How does an antibody grip a surface where greasy side chains lie among polar ones? Covering the first pays, but stripping water from the second costs energy unless new hydrogen bonds replace it. The target, a DUF3866 family protein from Promicromonosporaceae, presents such a mixture across strands, loops and a short helix.

Target sequence: MITWRTATVVSHAKAWTGAQELNVKLHTPLPGRPDDPHATVRALAYTQLVGTPHPGDHVLLNVSALARGLGTGGYALVVGLGQDSVAGP

Starting antibody Fv: VH: QVQLVESGPEMRKPGESLKISCKTSGYTYPHFLIAWVRQLPGKGLQWMGIILPEDNLKRYHPSVQGHVTMSTDSSLTTAYLQWSSLKASDTGIYYCARREFDFESNRETESWGQGTLVTVSS VL: DIQLTQSPDSLAVSLGERATINCKSSQSLFDKYSGRNELAWYQHKSGQPPKLLFFWASNRVSGVSDRFSGSGSGTDFTLTIDNLQAEDVALYYCQHYKNKVANFGQGTKLEIK

A model of the two together, with the target as the first chain:
């Protein structure tokens, strides 16, 4: 089961070959963390799939791995940009 | 150590269907991509596309969009490349490759399958 | 779409000498957000899968000999192999991965003279 969140990109972090790490500010708390409503978490964008999100952009995240690993690390995955929808797969 | 084992050689006629596979092992969930690259006779290497298995996000090269389908199994360990109708121009060697990022060690790695020969001729 | 043209198509070089392979892109591969050129070099030996040599034009992959070097920016890139060895006989490809797709150059065949 995939857990979704929206977020705003705060900054770029390390660049990788075909991937960009991001710091993002969640719009809604992670499951089990209602006391941190605007958490900043790390996210990863595979740029050939979703492009490179920029600071200020709204992103759709798969936070499933991050939610399961609260307190031990992990990354949210960028699966879409705000209103920029890609038809299909 | 990540290992990718591709399915064996295939011979087909134009218009036939085919599904080839790339089985991965030794990976840590969830940070990896699967790419497909083919070697065409006389034309060299062609990047065909990438898939992110967990989210089923895909990007095809425009030259193969609509002609092939990339997919994975439910366990996310086997990637597939599939044609509903092969062309003679699909003859070539098909490689799968996996890229993953180890953020703890600050390393990235790229692993390749051994290649699947696909021959399409009348 | 971004096209890569390699030169020469084929190259024969004596053992111990320098081989130079050029790659020209139809568009700049510089990405202003990453500050990097989105170009890779691959070695492809007969009977083996392709092997990544360089990413971001000049960043050598761990385990690749320091006889190899990558250089260039924008639209013009070069792979250089110093002190050529017999095991360097292969096809060499540049690859871009800018604008959500990747393309290879047509390849350069490197042989011992």
């Amino acid at each position: 089961m995939i857990t979704w969140r929206t977020a705003t990109v705060v900054s770029h972090a390390k660049a990788w070959t075909g991937a960009q790490e991001l710091n993002v500010k969640l719009h809604t708390p992670l499951p089990g963390r209602p006391d941190d409503p605007h958490a900043t978490v790390r996210a990863l964008a595979y740029t050939q799939l979703v492009g490179t999100p920029h600071p200020g952009d709204h992103v759709l995240l798969n936070v499933s791995a991050l939610a399961r690993g609260l307190g031990t690390g992990g990354y949210a995955l960028v699966v879409g940009l705000g209103q920029d929808s890609v038809a299909g797969p | 150590q990540v290992q990718l084992v591709e399915s064996g050689p295939e011979m087909r006629k134009p218009g036939e269907s085919l599904k080839i596979s790339c089985k991965t092992s030794g990976y840590t969930y969830p940070h990896f991509l699967i790419a497909w690259v083919r070697q065409l006779p006389g034309k060299g290497l062609q990047w065909m596309g990438i898939i992110l298995p967990e989210d089923n996000l895909k990007r095809y090269h425009p030259s193969v969009q609509g002609h092939v389908t990339m997919s994975t199994d439910s366990s996310l360990t086997t990637a597939y490349l599939q044609w509903s109708s092969l062309k003679a121009s699909d003859t070539g060697i098909y490689y799968c490759a996996r890229r993953e990022f180890d953020f703890e060690s600050n390393r990235e790695t790229e692993s390749w399958g051994q290649g699947t020969l696909v021959t399409v001729s009348s | 779409d971004i096209q890569l043209t390699q030169s020469p198509d084929s190259l024969a070089v004596s053992l111990g000498e320098r081989a130079t392979i050029n790659c020209k892109s139809s568009q700049s591969l510089f990405d202003k957000y990453s500050g990097r050129n989105e170009l890779a070099w691959y070695q492809h030996k007969s009977g083996q899968p392709p092997k990544l040599l360089f990413f971001w034009a000049s960043n050598r992959v761990s385990g690749v000999s320091d006889r190899f070097s990558g250089s260039g920016s924008g639209t013009d890139f070069t792979l250089t192999i110093d002190n050529l060895q017999a095991e360097d006989v292969a096809l060499y490809y540049c690859q871009h991965y800018k604008n959500k797709v990747a393309n290879f150059g047509q390849g350069t065949k490197l042989e011992i003279k």

Antibody residues carry H: or L: for heavy or light chain, numbered sequentially along each; target residues have no prefix. All structures here are modeled, so every effect on binding is a prediction, not a measurement.

With H:arginine 99 to isoleucine in CDR-H3, the predicted hold on the target stays about the same. The arginine only grazes Thr17, and isoleucine finds no steady partner, though the pose shifts. The starting design is kept.

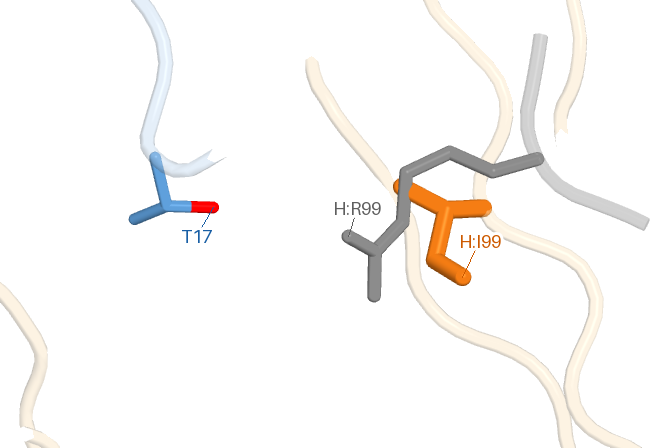
H:Arg99 to isoleucine near Thr17, with the old side chain gray, the new one orange and target residues blue. Throughout, dashed lines are the polar contacts of just the one model drawn; the text follows the consensus of the predictions, so the two can differ.

Pairing H:histidine 31 to asparagine with H:isoleucine 50 to tyrosine places the prediction far below the start. The original residues rest against Leu77 and against Gln48 and Leu49, respectively. The variant has no reliable pose, so its contacts cannot be interpreted.

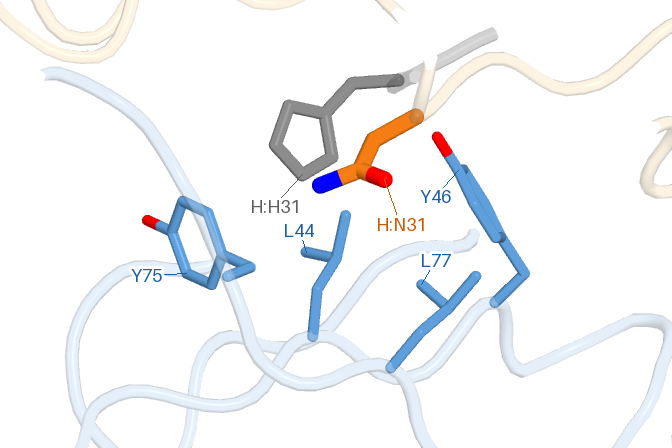
H:His31 to asparagine, with Leu44, Tyr46, Tyr75 and Leu77.

According to the prediction, H:proline 30 to methionine makes the binder no better or worse. Neither residue steadily touches the target from this CDR-H1 position, and proline stays.

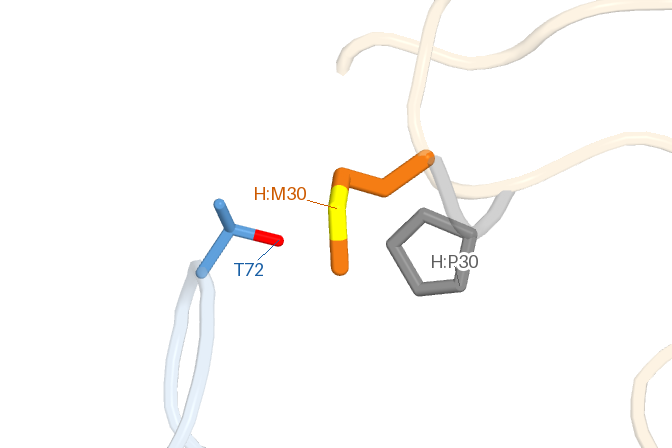
H:Pro30 to methionine near Thr72, with the old binder laid onto the new pose.

L:serine 34 to glutamine makes for a better predicted binder. Serine has no lasting contact, whereas glutamine hydrogen-bonds to Gln20, probably because its amide reaches farther from CDR-L1. This becomes the best design so far.

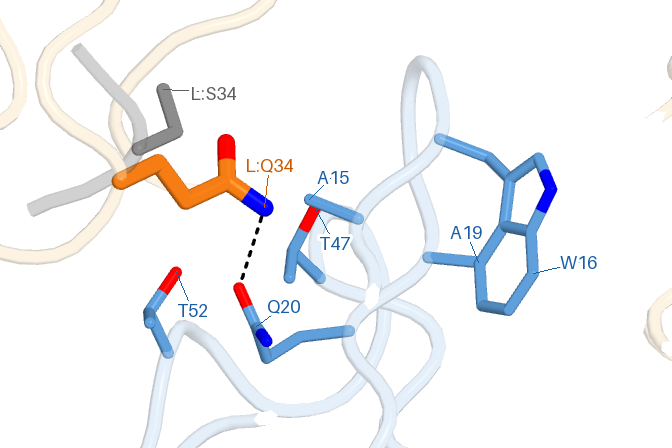
L:Ser34 to glutamine, with Ala15, Trp16, Gln20 and Thr52.

Provided H:leucine 33 to phenylalanine and H:arginine 59 to phenylalanine are both present, the hold is expected to loosen greatly. Position 33 still meets Tyr46, but the ring at 59 cannot reproduce arginine's hydrogen bonds to the Gln48 and Leu49 backbone. Either substitution could be responsible, and both are dropped.

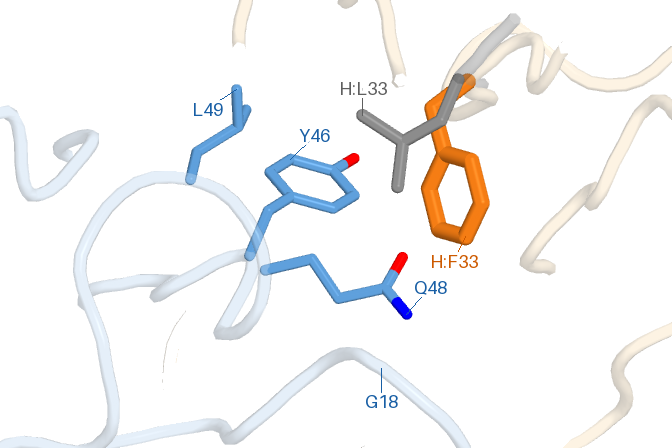
H:Leu33 to phenylalanine, with Tyr46, Gln48 and Leu49.

The variant combining H:arginine 59 to leucine and H:asparagine 106 to valine is predicted to fall below the best design so far. Leucine also forfeits those backbone bonds, while valine touches Lys14 and Trp16 without asparagine's hydrogen bond to Trp16. Lost polar pairing may explain the decline, but the two effects are inseparable.

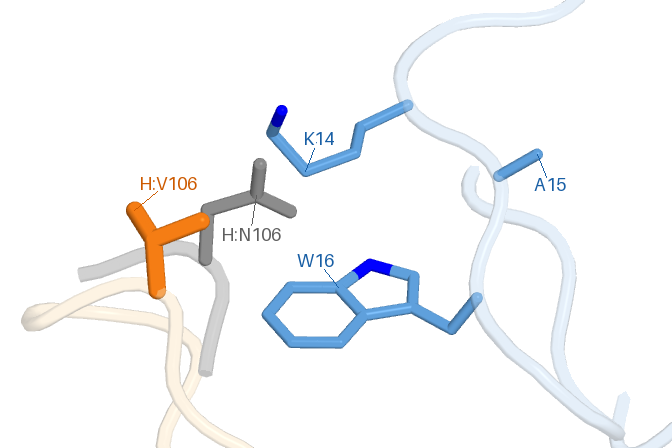
H:Asn106 to valine, with Lys14, Ala15 and Trp16.

H:phenylalanine 103 to arginine leaves the modeled grip about as it was. The CDR-H3 ring lies against Trp16, Ala19, Leu44 and Tyr75. Arginine keeps Tyr75, adds a backbone bond to Lys14 and forms a salt bridge with Glu21, but approaches the like-charged Arg42. Gains and losses seem to cancel, and phenylalanine stays.

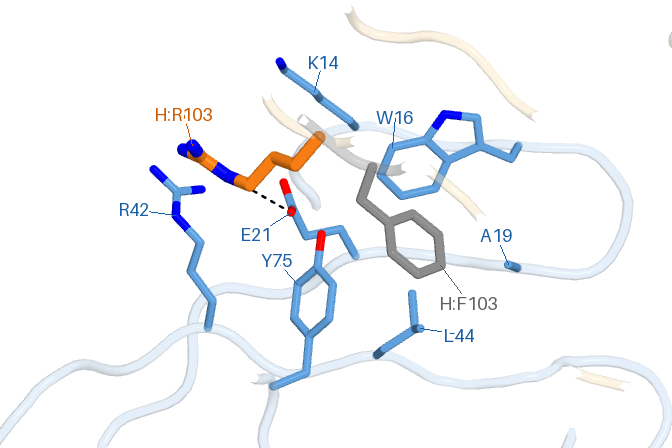
H:Phe103 to arginine, with Trp16, Glu21, Arg42, Leu44 and Tyr75.

Against this target, H:leucine 52 to phenylalanine gives a worse predicted binder. Leucine in CDR-H2 fits among Tyr46, Leu49 and Leu77; phenylalanine loses Leu77. A flat, rigid ring may suit this hydrophobic patch less well than a branched chain.

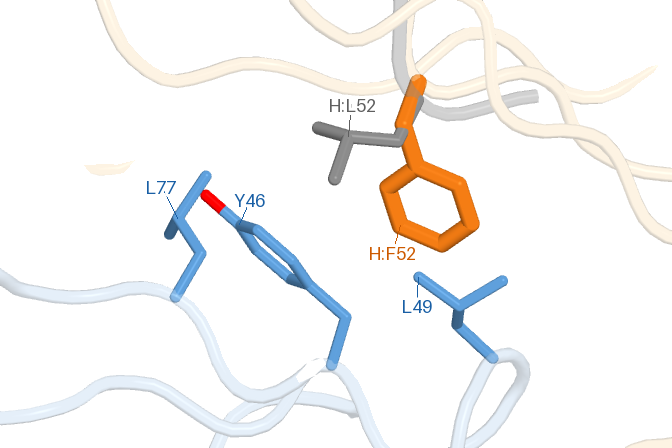
H:Leu52 to phenylalanine, with Tyr46, Leu49 and Leu77.

With H:aspartate 55 to tyrosine, the computed hold tightens. Both residues touch Asn62 and Leu77, and tyrosine actually gives up a hydrogen bond to Asn62. A neutral ring is plausibly easier to bury beside leucine than a carboxylate. Elsewhere, L:Asp31 gains a hydrogen bond to His54. The tyrosine is carried forward.

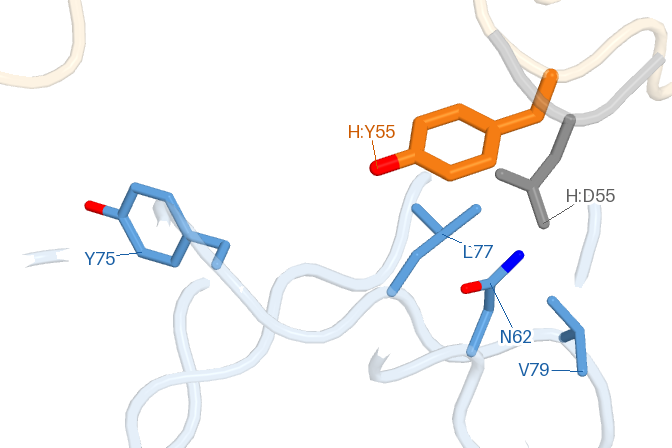
H:Asp55 to tyrosine, with Asn62, Tyr75, Leu77 and Val79.

Together, H:phenylalanine 103 to leucine and L:lysine 100 to tryptophan are predicted to be level with the best design so far. Leucine keeps Trp16, Leu44 and Tyr75 but loses Tyr46, while tryptophan trades lysine's contacts at Val50 and Gly51 for Gln48. Neither is adopted.

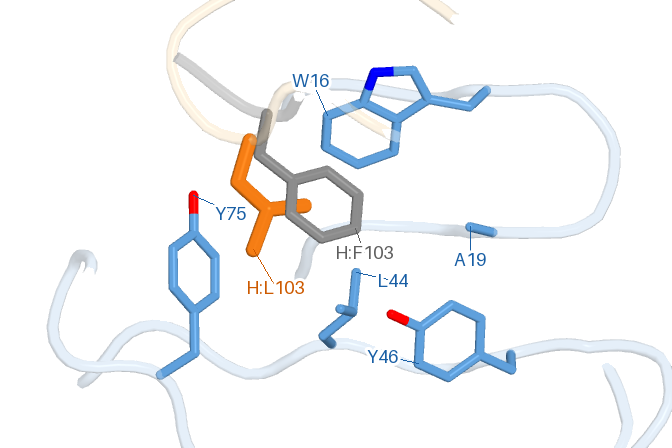
H:Phe103 to leucine, with Trp16, Leu44, Tyr46 and Tyr75.

In the model, L:valine 101 to threonine makes the binder better at holding the target. Valine has no steady contact and threonine merely brushes Gln48, so the benefit from this CDR-L3 position looks indirect. Framework H:Trp47 now hydrogen-bonds to Gln48, and H:Arg59 forms a salt bridge with Asp84. Threonine is retained.

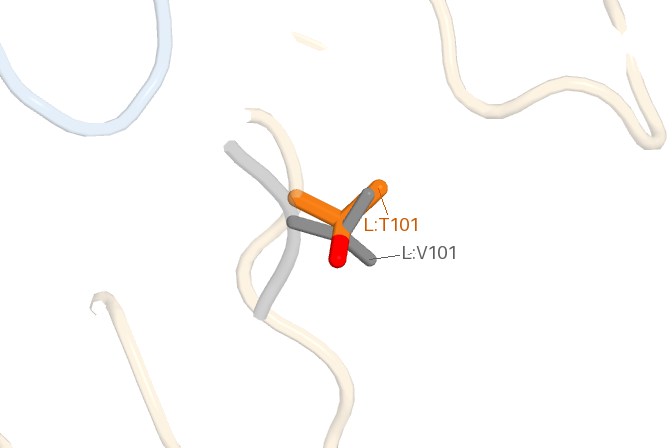
L:Val101 to threonine, with no target residue close enough to be drawn.

H:arginine 59 to histidine makes for a worse predicted binder. Histidine still touches Leu49 but loses both the bond to its backbone and the Asp84 salt bridge; L:Lys100 also loses Asp84. This substitution, made alone, suggests that arginine's reach and charge matter, consistent with both earlier replacements here.

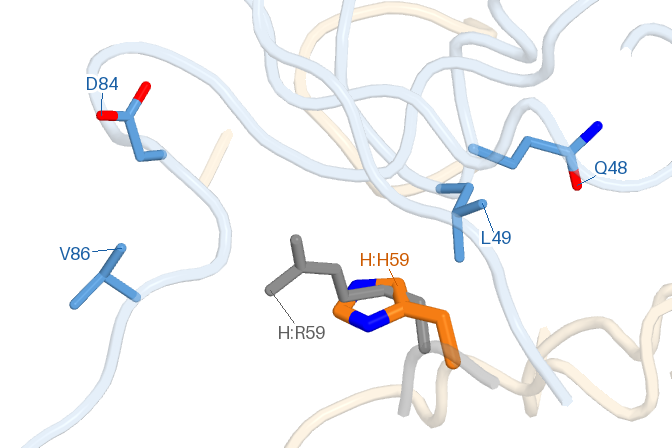
H:Arg59 to histidine, with Gln48, Leu49, Asp84 and Val86.

Once L:tyrosine 33 to arginine is introduced, the predicted hold loosens sharply. The CDR-L1 tyrosine lies against His12, His54 and Pro55, whereas arginine keeps only His54. A broad aromatic face probably suits these rings better than a flexible cation. H:Arg59 also loses its salt bridge to Asp84.

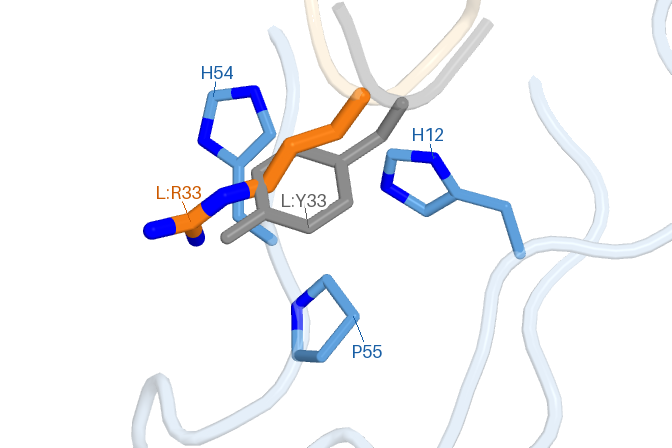
L:Tyr33 to arginine, with His12, His54 and Pro55.

The prediction puts L:glutamine 34 to asparagine level with the best design so far. The shorter amide still hydrogen-bonds to Gln20, suggesting that this bond matters more than exact length. Glutamine stays.

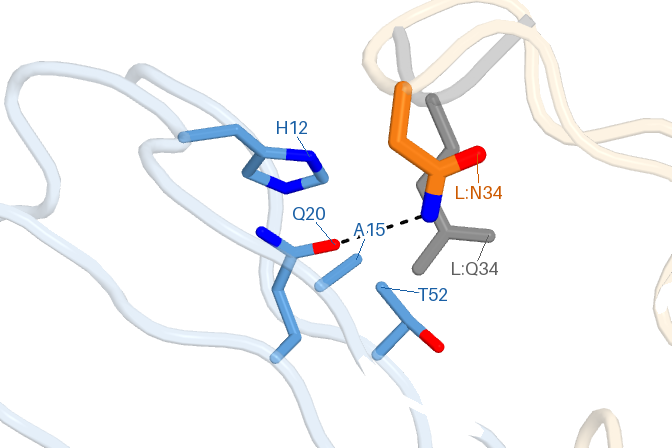
L:Gln34 to asparagine, with His12, Ala15, Gln20 and Thr52.

H:glutamate 108 to leucine with L:tryptophan 56 to glutamate is predicted to make the binder far worse at holding the target. Leucine still touches Trp16 and Thr17 but cannot make glutamate's hydrogen bonds to Thr17 and its backbone. In CDR-L2, tryptophan's contact with Ala15 and Trp16 dwindles to a glancing touch on Trp16. Either loss could dominate.

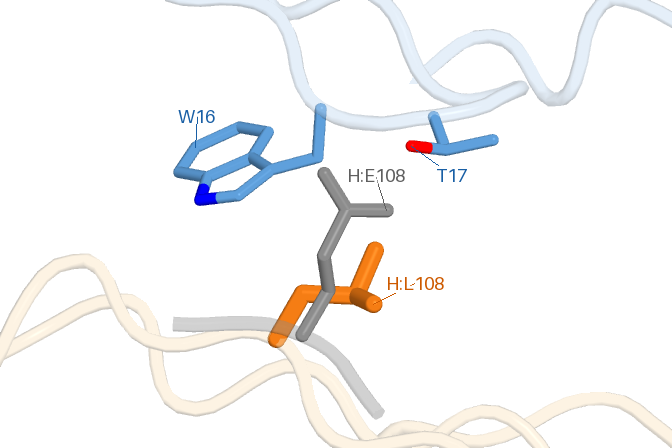
H:Glu108 to leucine, with Trp16 and Thr17.

H:leucine 57 to tyrosine yields a weaker binder in the model. Tyrosine keeps Val86, hydrogen-bonds to Asn62 and reaches Leu77, Val79 and Gly88, but it leaves Leu49, and H:Arg59 and L:Lys100 lose contact with Asp84. The new contacts apparently do not repay the disturbance to existing ones.

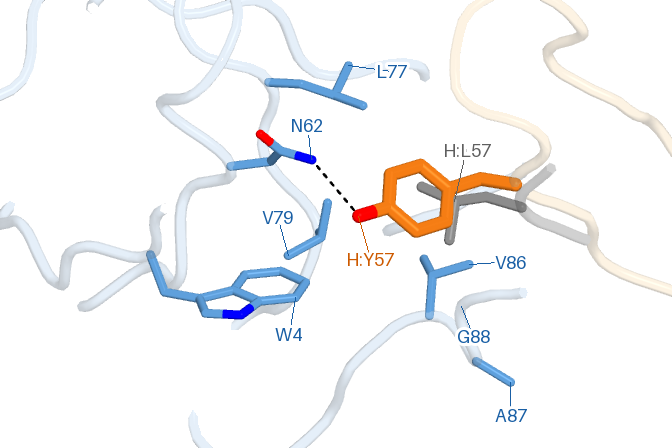
H:Leu57 to tyrosine, with Asn62, Leu77, Val79, Val86 and Gly88.

With H:isoleucine 50 to tyrosine on its own, the hold is expected to loosen greatly. Isoleucine touches Gln48 and Leu49; tyrosine hydrogen-bonds to Gln48 but loses Leu49, while H:Trp47 loses Gln48 altogether. The ring probably crowds this spot beside the helix, which could also account for the earlier paired variant that contained it.

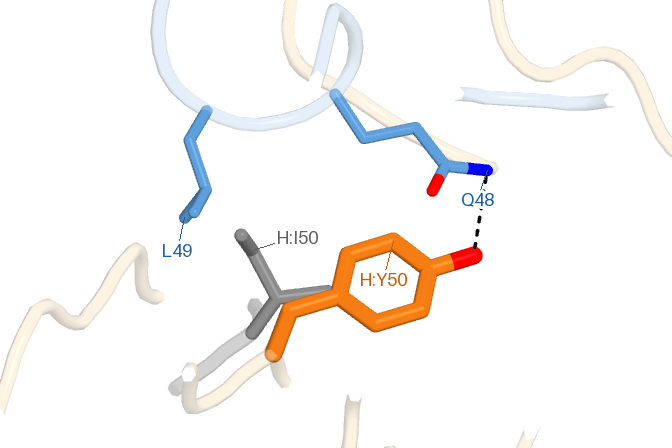
H:Ile50 to tyrosine, with Gln48 and Leu49.

Combining H:asparagine 106 to glycine and L:tyrosine 97 to phenylalanine lifts the prediction above the best design so far. The asparagine by now only skims Lys14 and Trp16, whereas glycine bonds to Trp16 through its backbone, perhaps helped by its flexibility. Phenylalanine keeps tyrosine's Thr17 contact but loses Gly18 and a backbone bond to Thr47. Both are kept, though neither can be credited alone.

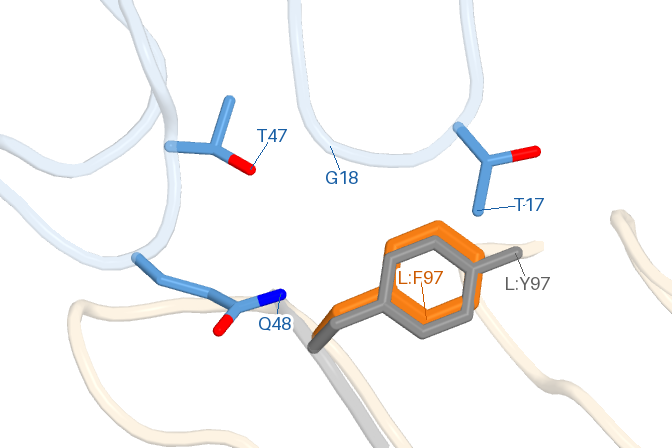
L:Tyr97 to phenylalanine, with Thr17, Gly18, Thr47 and Gln48.

This is the best design overall, predicted with a confident interface to bind far better than the start. It carries H:Tyr55, H:Gly106, L:Gln34, L:Phe97 and L:Thr101.

Final sequence: VH: QVQLVESGPEMRKPGESLKISCKTSGYTYPHFLIAWVRQLPGKGLQWMGIILPEYNLKRYHPSVQGHVTMSTDSSLTTAYLQWSSLKASDTGIYYCARREFDFESGRETESWGQGTLVTVSS VL: DIQLTQSPDSLAVSLGERATINCKSSQSLFDKYQGRNELAWYQHKSGQPPKLLFFWASNRVSGVSDRFSGSGSGTDFTLTIDNLQAEDVALYYCQHFKNKTANFGQGTKLEIK

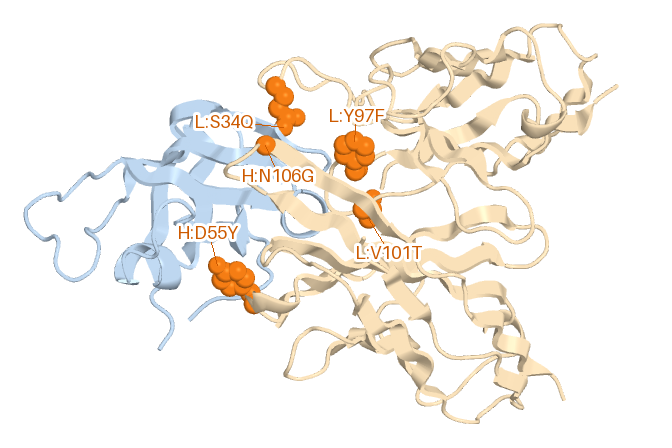
The final complex, with the target pale blue, the binder pale orange and side chains that differ from the start as orange spheres.

The predictions favor branched aliphatic side chains at H:50, H:52 and H:57, facing the patch around Tyr46, Leu49, Leu77 and Val86, with tyrosine at H:55 beside Asn62 and Leu77. They favor arginine at H:59 for the Leu49 backbone and Asp84, an aromatic ring at L:33 against His54 and Pro55, and an amide at L:34 for Gln20. Threonine at L:101 seems to help indirectly.

Around Trp16 and Thr17, the favored arrangement includes H:Phe101, H:Glu108, L:Trp56, H:Gly106 and L:Phe97, although none is tested alone; H:103 is more permissive. The models argue against aromatic rings at H:50, H:52 or H:57, arginine at L:33, and new contacts bought at the expense of those already made with Gln48, Leu49 and Asp84.